# Fitting a minibinder to an aromatic surface on a PucR family regulator

The site on this PucR family transcriptional regulator from Paenibacillus poses a mixed chemical problem. Its helices display aromatic rings and other nonpolar side chains, bordered by charged residues and a polar loop. A binder has to cover the rings closely without stranding the nearby polar groups away from water. The starting design is a minibinder of 63 residues that meets the site with two helices.

Target sequence: MRRLWQRFAQEDKSGELQQTLQAYYEENGEQRRIAERLAIHRNTLRYRLQRIHEATGKDPKHFRDLYTLMTARWLSALGDKENGSSV

Starting binder sequence: SEEKRKELRELKSFRKGFRKSLKAAQSMMKIVPKGSRIFEILSSLEDHLKRLIKHAEYLIDNL

Modelled complex:
């Protein structure tokens, strides 16, 4: 899980895919609300969701995959709080 | 439909497991030092579980 998230985060240098995933989670998958919150067109949202799926192998539209992605994010955040220098 | 009923059962199973874990984390937070590393991890886990529960509850209510 951590390695999955780390590779995804490295590919997402702008942070746009991570921001999109967070909005998807907080808006409960309601794509109209997500697009409005992010101030993007629905086509851009669809493209970003496809990019997340391609980068991770996980489809945020399925709860099990979303759970896996958000848990991977949480585990990565714990590692960052450890300042990454721990062995 | 049978697919919706299966999906609903799966969501409810996730919610039940998350709720049990949340209660356990909250109980441990009561007995560990507030400023400790363990408390920080438990607090972070509590937040994570609460978000997962909210999402599952939304899907259950709107399935």
């Amino acid at each position: 899980m951590r390695r999955l998230w780390q590779r995804f985060a490295q590919e997402d240098k702008s942070g746009e895919l991570q921001q999109t995933l967070q909005a998807y989670y907080e808006e409960n998958g309601e794509q109209r609300r997500i697009a409005e919150r992010l101030a993007i067109h629905r086509n851009t949202l669809r493209y970003r969701l496809q990019r997340i799926h391609e980068a991770t192998g996980k489809d945020p539209k399925h709860f099990r995959d979303l759970y896996t992605l958000m848990t991977a994010r949480w585990l990565s955040a714990l590692g960052d709080k450890e300042n990454g220098s721990s062995v | 439909s049978e697919e919706k009923r299966k999906e609903l059962r799966e969501l409810k199973s996730f919610r039940k497991g998350f709720r049990k874990s949340l209660k356990a984390a909250q109980s441990m937070m009561k007995i560990v030092p507030k400023g400790s590393r363990i408390f920080e991890i438990l607090s972070s886990l509590e937040d994570h579980l609460k978000r997962l529960i909210k999402h599952a509850e939304y899907l259950i209510d709107n399935l």

All structures here, and the effects of all mutations, are computational predictions rather than measurements. Each candidate is made from the best design so far, and mutated positions always belong to the binder.

## The interface rim and the loop at target N28

The first candidate changes E to Q at position 10 and H to F at position 55, and is predicted to be beneficial. Binder E10 forms a salt bridge with target R64, whereas Q10 has no lasting partner. Binder H55 rests against target N28, F63 and L66, and F55 keeps these neighbors while also reaching Y25 and G29. The larger, less polar ring plausibly fills this spot well enough to outweigh the lost salt bridge, although neither mutation is tested alone. Both are carried forward.

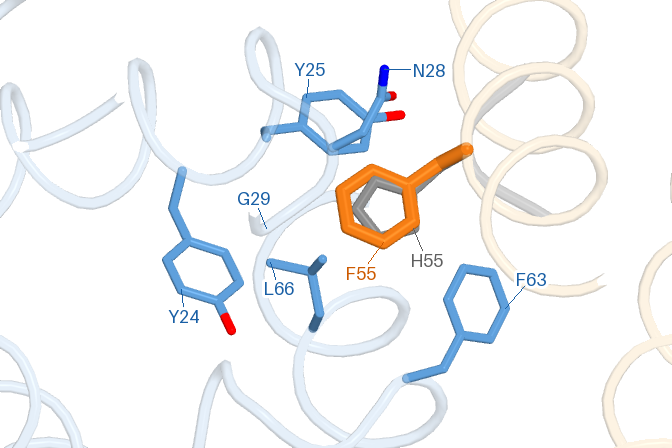
H to F at position 55, with the old side chain in gray, the new one in orange, and target Y24, Y25, N28, G29, F63 and L66 in blue. The close-ups each come from a single predicted structure, whose polar contacts are dashed; only those that persist from model to model count as bonds in the text.

## Helix 2 along target W74 and Y25

With S to N at position 44, predicted affinity falls sharply. The serine hydrogen bonds to target W74, while the asparagine variant cannot be placed on the target with confidence. The longer amide may not suit the spacing of that bond, but there is no reliable structure to confirm this. Serine stays.

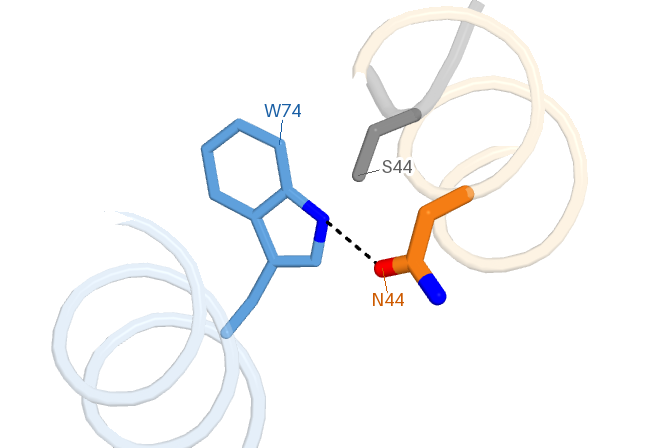
S to N at position 44, beside target W74.

Combining L to I at position 45 with L to F at position 52 is predicted to be strongly deleterious. Either residue at 45 touches target W74. Binder L52 lies against target Y25 and Y67, with a backbone hydrogen bond to Y25. F52 loses that bond and spreads onto target F63, L66 and M70. Meanwhile, binder F14 leaves target Y67 and binder H48 leaves target W74. The added bulk may wedge the surfaces apart, so a side chain that touches more can still cost the interface as a whole.

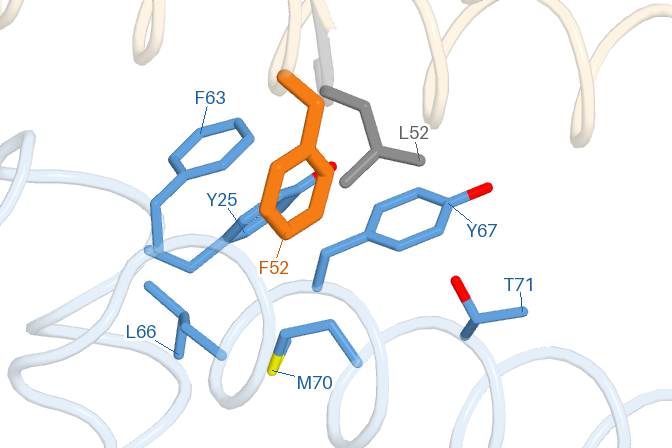
L to F at position 52, among target Y25, F63, L66, Y67, M70 and T71.

## The patch around target F63 and Y67

The next candidate carries F to E at position 18 and R to K at position 51, and is expected to be a much weaker binder. Binder F18 covers target F63 and Y67, but E18 only grazes Y67. Lysine at 51 preserves the contact with target Y25. Farther along, binder A56 comes off target F63, and binder Y58 stops resting on target E30. Placing a carboxylate against aromatic rings is a likely cost, though the lysine may contribute.

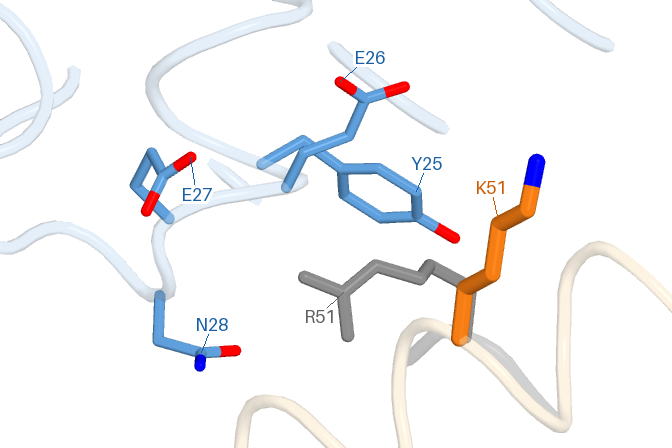
R to K at position 51, near target Y25, E26, E27 and N28.

For F to Y at position 18 with L to Y at position 59, the predicted effect is strongly negative. Both original residues touch target F63, and neither replacement does. Binder Y18 retains target Y67, while binder Y59 just brushes target N28 and K61. Binder A56 also loses target F63, and binder Y58 loses its hydrogen bond to target E30. New contacts from binder L52 and F55 to target Y67 suggest that the helix shifts, perhaps because tyrosine cannot fit where L59 sits.

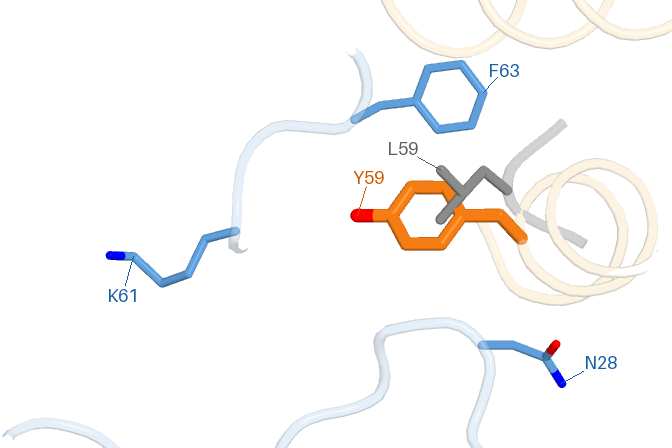
L to Y at position 59, with target N28, K61 and F63.

## Binder position 45 and helix 1

Changing L to Y at position 11 and L to Q at position 45 lowers predicted affinity greatly. The leucines contact target F63 and W74 respectively, and no dependable binding arrangement emerges once they are replaced. Crowding at 11, added polarity at 45, or both could be responsible. The first candidate remains the best design so far.

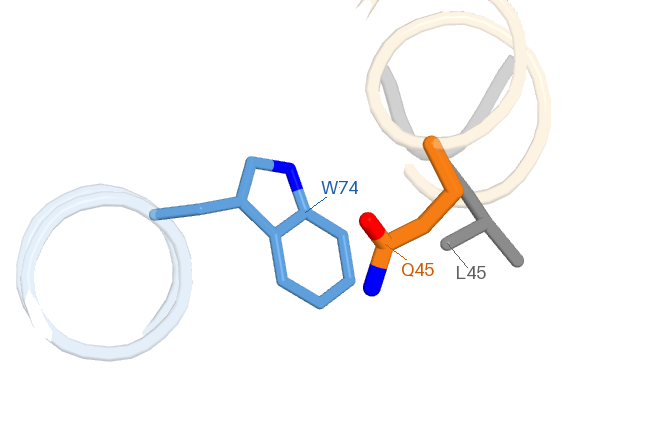
L to Q at position 45 beside target W74, with the variant overlaid on the earlier design's pose.

On its own, L to Y at position 45 is predicted to be beneficial. Both side chains lie against target W74, so the gain involves no new partner. A flat aromatic ring probably matches the broad indole face better than a branched leucine does. Because this mutation is isolated, it can take the credit, and Y45 is carried forward.

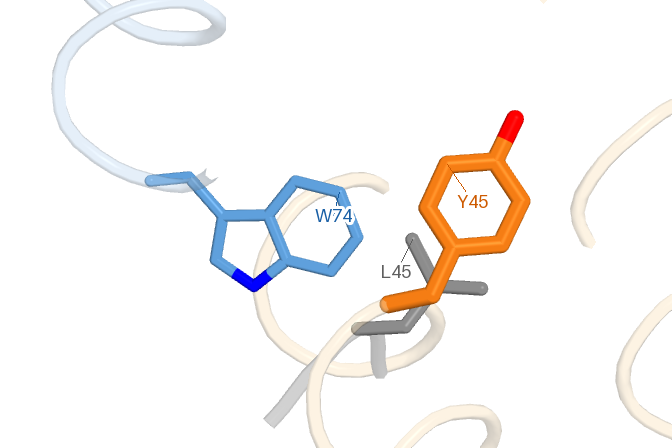
L to Y at position 45, next to target W74.

With F to Y at position 14 and F to L at position 18, predicted affinity rises. Position 14 still meets target F63, R64 and Y67, and position 18 still meets target F63 and Y67, so the contacts alone do not explain the gain. Tyrosine may suit the partly polar surroundings of the arginine, while leucine may provide nonpolar cover with less bulk. Both mutations join the best design so far.

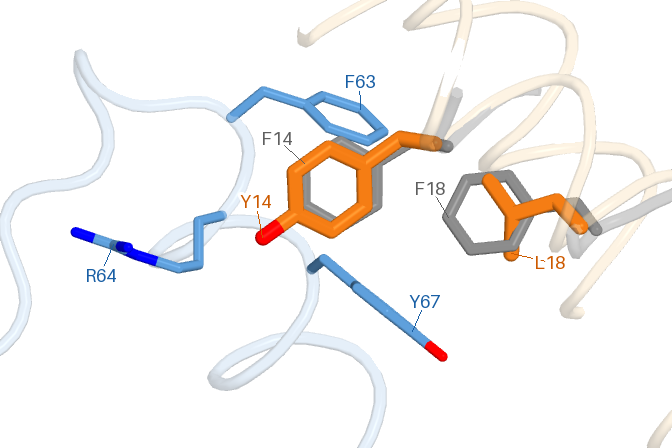
F to Y at position 14 and F to L at position 18, facing target F63, R64 and Y67.

## Between the target loop and F63

A candidate with F to H at position 55 and A to V at position 56 is expected to bind much more weakly. In the best design so far, F55 nestles among target Y24, Y25, N28, G29, F63 and L66. Histidine keeps Y25 and N28 from that group and turns toward target Y67, hydrogen bonding to it and to the Y25 backbone. Position 56 likewise trades target F63 for Y67, and binder R37 comes to rest on target E82. The new hydrogen bonds apparently do not repay the lost nonpolar packing.

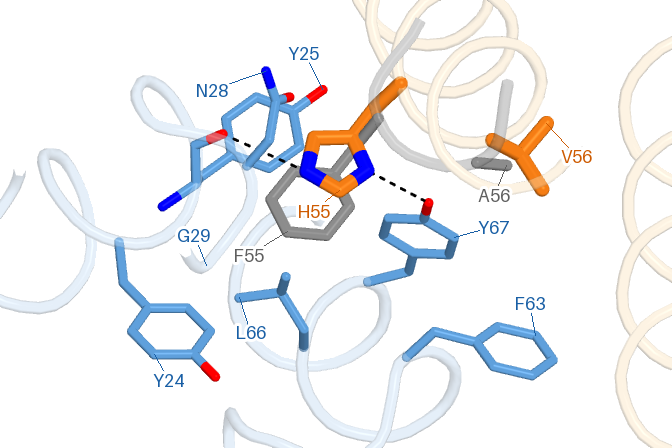
F to H at position 55 and A to V at position 56, with target Y24, Y25, N28, G29, F63, L66 and Y67.

Pairing H to Y at position 48 with F to A at position 55 has a large negative predicted effect. Binder H48 sits against target M70, T71 and W74 and hydrogen bonds to T71, a fit that tyrosine may not reproduce. Alanine removes the whole ring at 55. The variant's placement is uncertain, so the damage cannot be traced to either site.

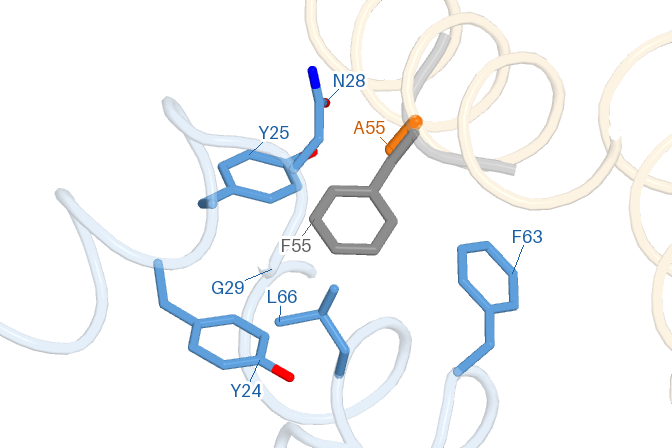
F to A at position 55, superimposed on the earlier design's pose among target Y24, Y25, N28, G29, F63 and L66.

Y to L at position 14, together with L to I at position 59, is predicted to be highly deleterious. Binder L14 keeps target F63 and R64 but no longer reaches Y67. Binder I59 still touches target F63, and binder R37 gains contact with target E82. The missing ring at 14 is the most visible explanation, although isoleucine's branching near the backbone may also fit the helix less well.

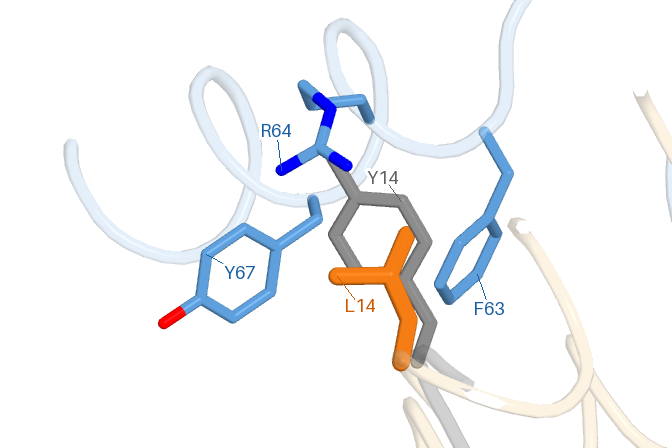
Y to L at position 14, opposite target F63, R64 and Y67.

## The start of helix 2

I to L at position 38 is predicted to be neutral. Neither side chain has a persistent contact with the target, which is consistent with this exchange of similar residues mattering little. The best design so far keeps isoleucine.

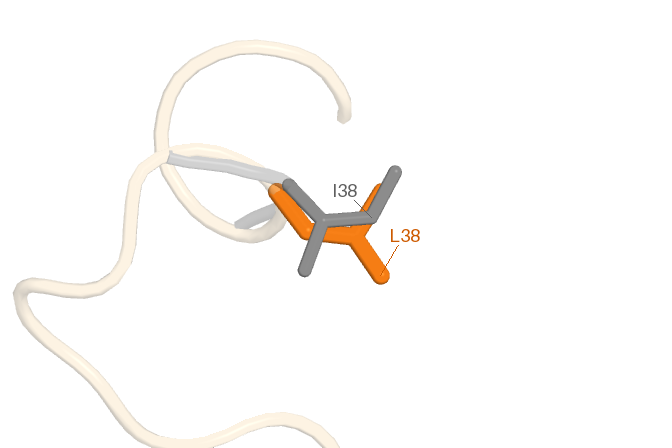
I to L at position 38, with no target residue near enough to be drawn.

## The binding face of helix 2

When S to W at position 44 accompanies F to E at position 55, predicted affinity falls steeply. No trustworthy complex emerges, so only the original contacts offer clues. Tryptophan puts a large ring where serine hydrogen bonds to target W74, and glutamate brings charge to a spot lined by target F63 and L66. Either could disrupt the fit.

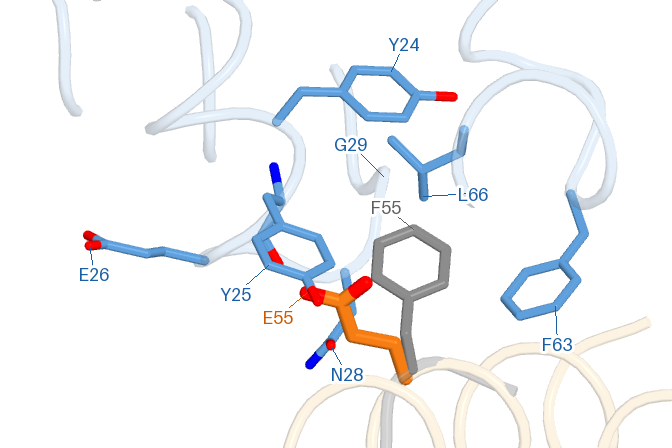
F to E at position 55, laid over the earlier design's pose with target Y24, Y25, E26, N28, G29, F63 and L66.

R to K at position 51 plus F to H at position 55 gives what is expected to be a far weaker binder. In the best design so far, R51 hydrogen bonds to target N28 and to the backbone of target Y25 and E26. Lysine, lacking arginine's broad array of donors, merely leans on Y25. Binder H55 loses target Y24, Y25, G29 and F63 and bonds to Y67. Binder A56 also moves from target F63 to Y67, while binder L18 loses both, suggesting a displacement that affects both helices.

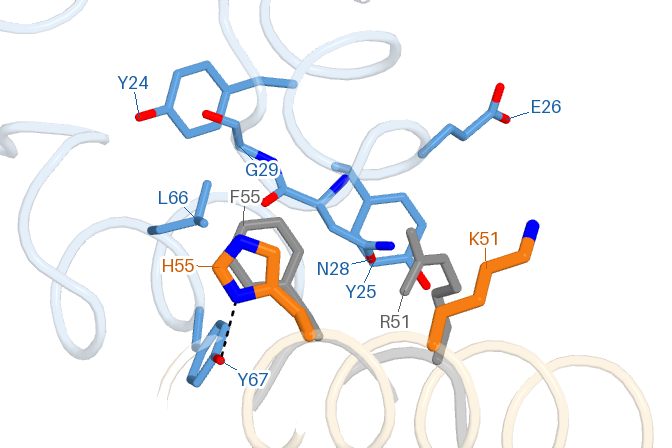
F to H at position 55 and R to K at position 51, near target Y24, Y25, E26, N28, G29, L66 and Y67.

For F to D at position 55 with A to V at position 56, the predicted effect is strongly negative. Both original residues touch target F63, and the variant finds no well-defined position on the target. Aspartate is short and costly to remove from water, while valine may crowd a space that accommodates alanine.

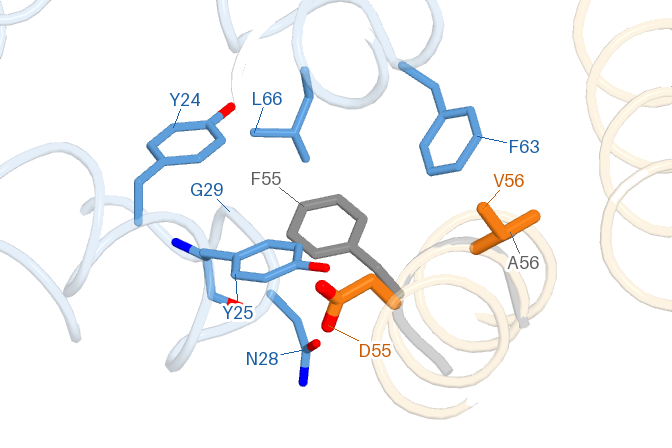
F to D at position 55 and A to V at position 56, overlaid on the earlier design's pose with target Y24, Y25, N28, G29, F63 and L66.

Introducing L to Y at position 52 and F to Y at position 55 is predicted to be very deleterious. Binder Y52 reaches target F63 and L66 and hydrogen bonds to the backbone of F63 and Y67, but gives up the bond to target Y25. Binder Y55 loses target Y24, Y25 and G29, and binder R51 loses its bond to the target E26 backbone. The two tyrosines may be competing for the same space.

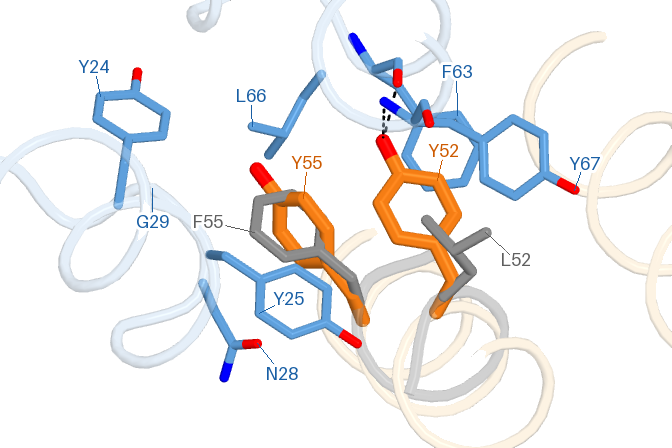
F to Y at position 55 and L to Y at position 52, among target Y24, Y25, N28, G29, F63, L66 and Y67.

With Y to L at position 45 and L to F at position 52, predicted affinity drops a long way. Binder L45 still touches target W74, and binder S44 now rests against it too, but this mutation undoes an earlier predicted gain. Binder F52 again spreads onto target F63, L66 and M70 and loses its backbone bond to Y25. Binder F55 also loses target Y25, which supports the inference that a ring at 52 displaces its neighbors.

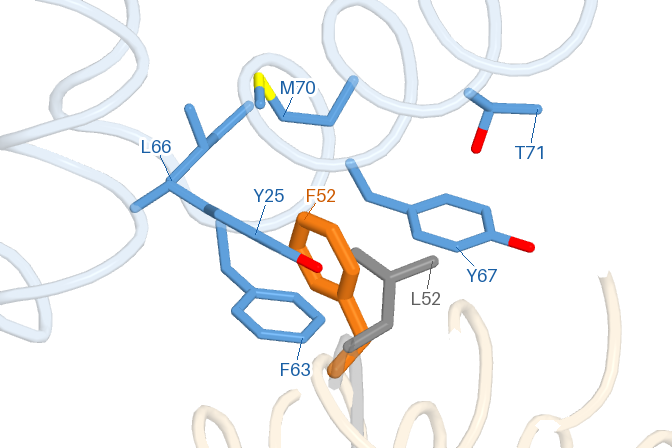
L to F at position 52, shown with target Y25, F63, L66, Y67, M70 and T71.

## The interface as a whole

The best design overall is the candidate that introduces Y14 and L18, and it also inherits Q10, Y45 and F55. It is expected to be a much stronger binder than the starting design, and its interface is predicted with confidence.

Final binder sequence: SEEKRKELRQLKSYRKGLRKSLKAAQSMMKIVPKGSRIFEILSSYEDHLKRLIKFAEYLIDNL

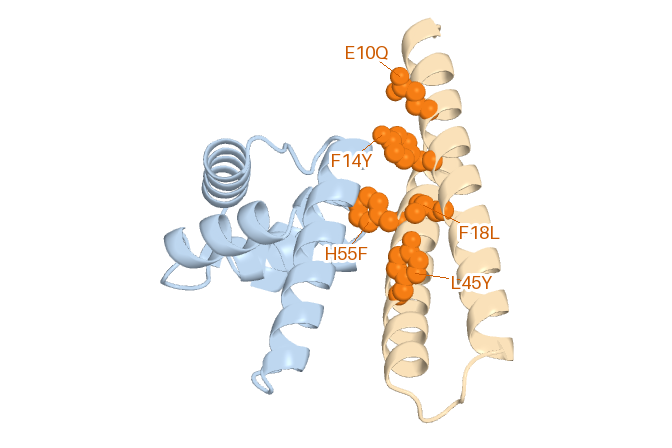
The final complex, with the target in pale blue, the binder in pale orange, and side chains that differ from the start as orange spheres.

The predictions favor close nonpolar cover of target F63 and Y67, supplied by binder L11, Y14, L18, L52, A56 and L59. They favor phenylalanine at binder position 55, spanning the gap from the target loop to F63, and tyrosine at 45 against target W74. The polar contacts to preserve are binder S44 to target W74, binder H48 to target T71, binder R51 to target N28 and the nearby backbone, and binder Y58 to target E30.

The predictions disfavor asparagine at 44, aromatic rings at 52, negative charge at 18, and smaller or more polar replacements for F55. Apart from the result at 44, these warnings come from paired mutations, so they are firmest where the pattern recurs, at 52 and 55. In general, the predictions favor side chains that fit without moving their neighbors, and disfavor new contacts gained by pulling the binder away from target F63 or Y25.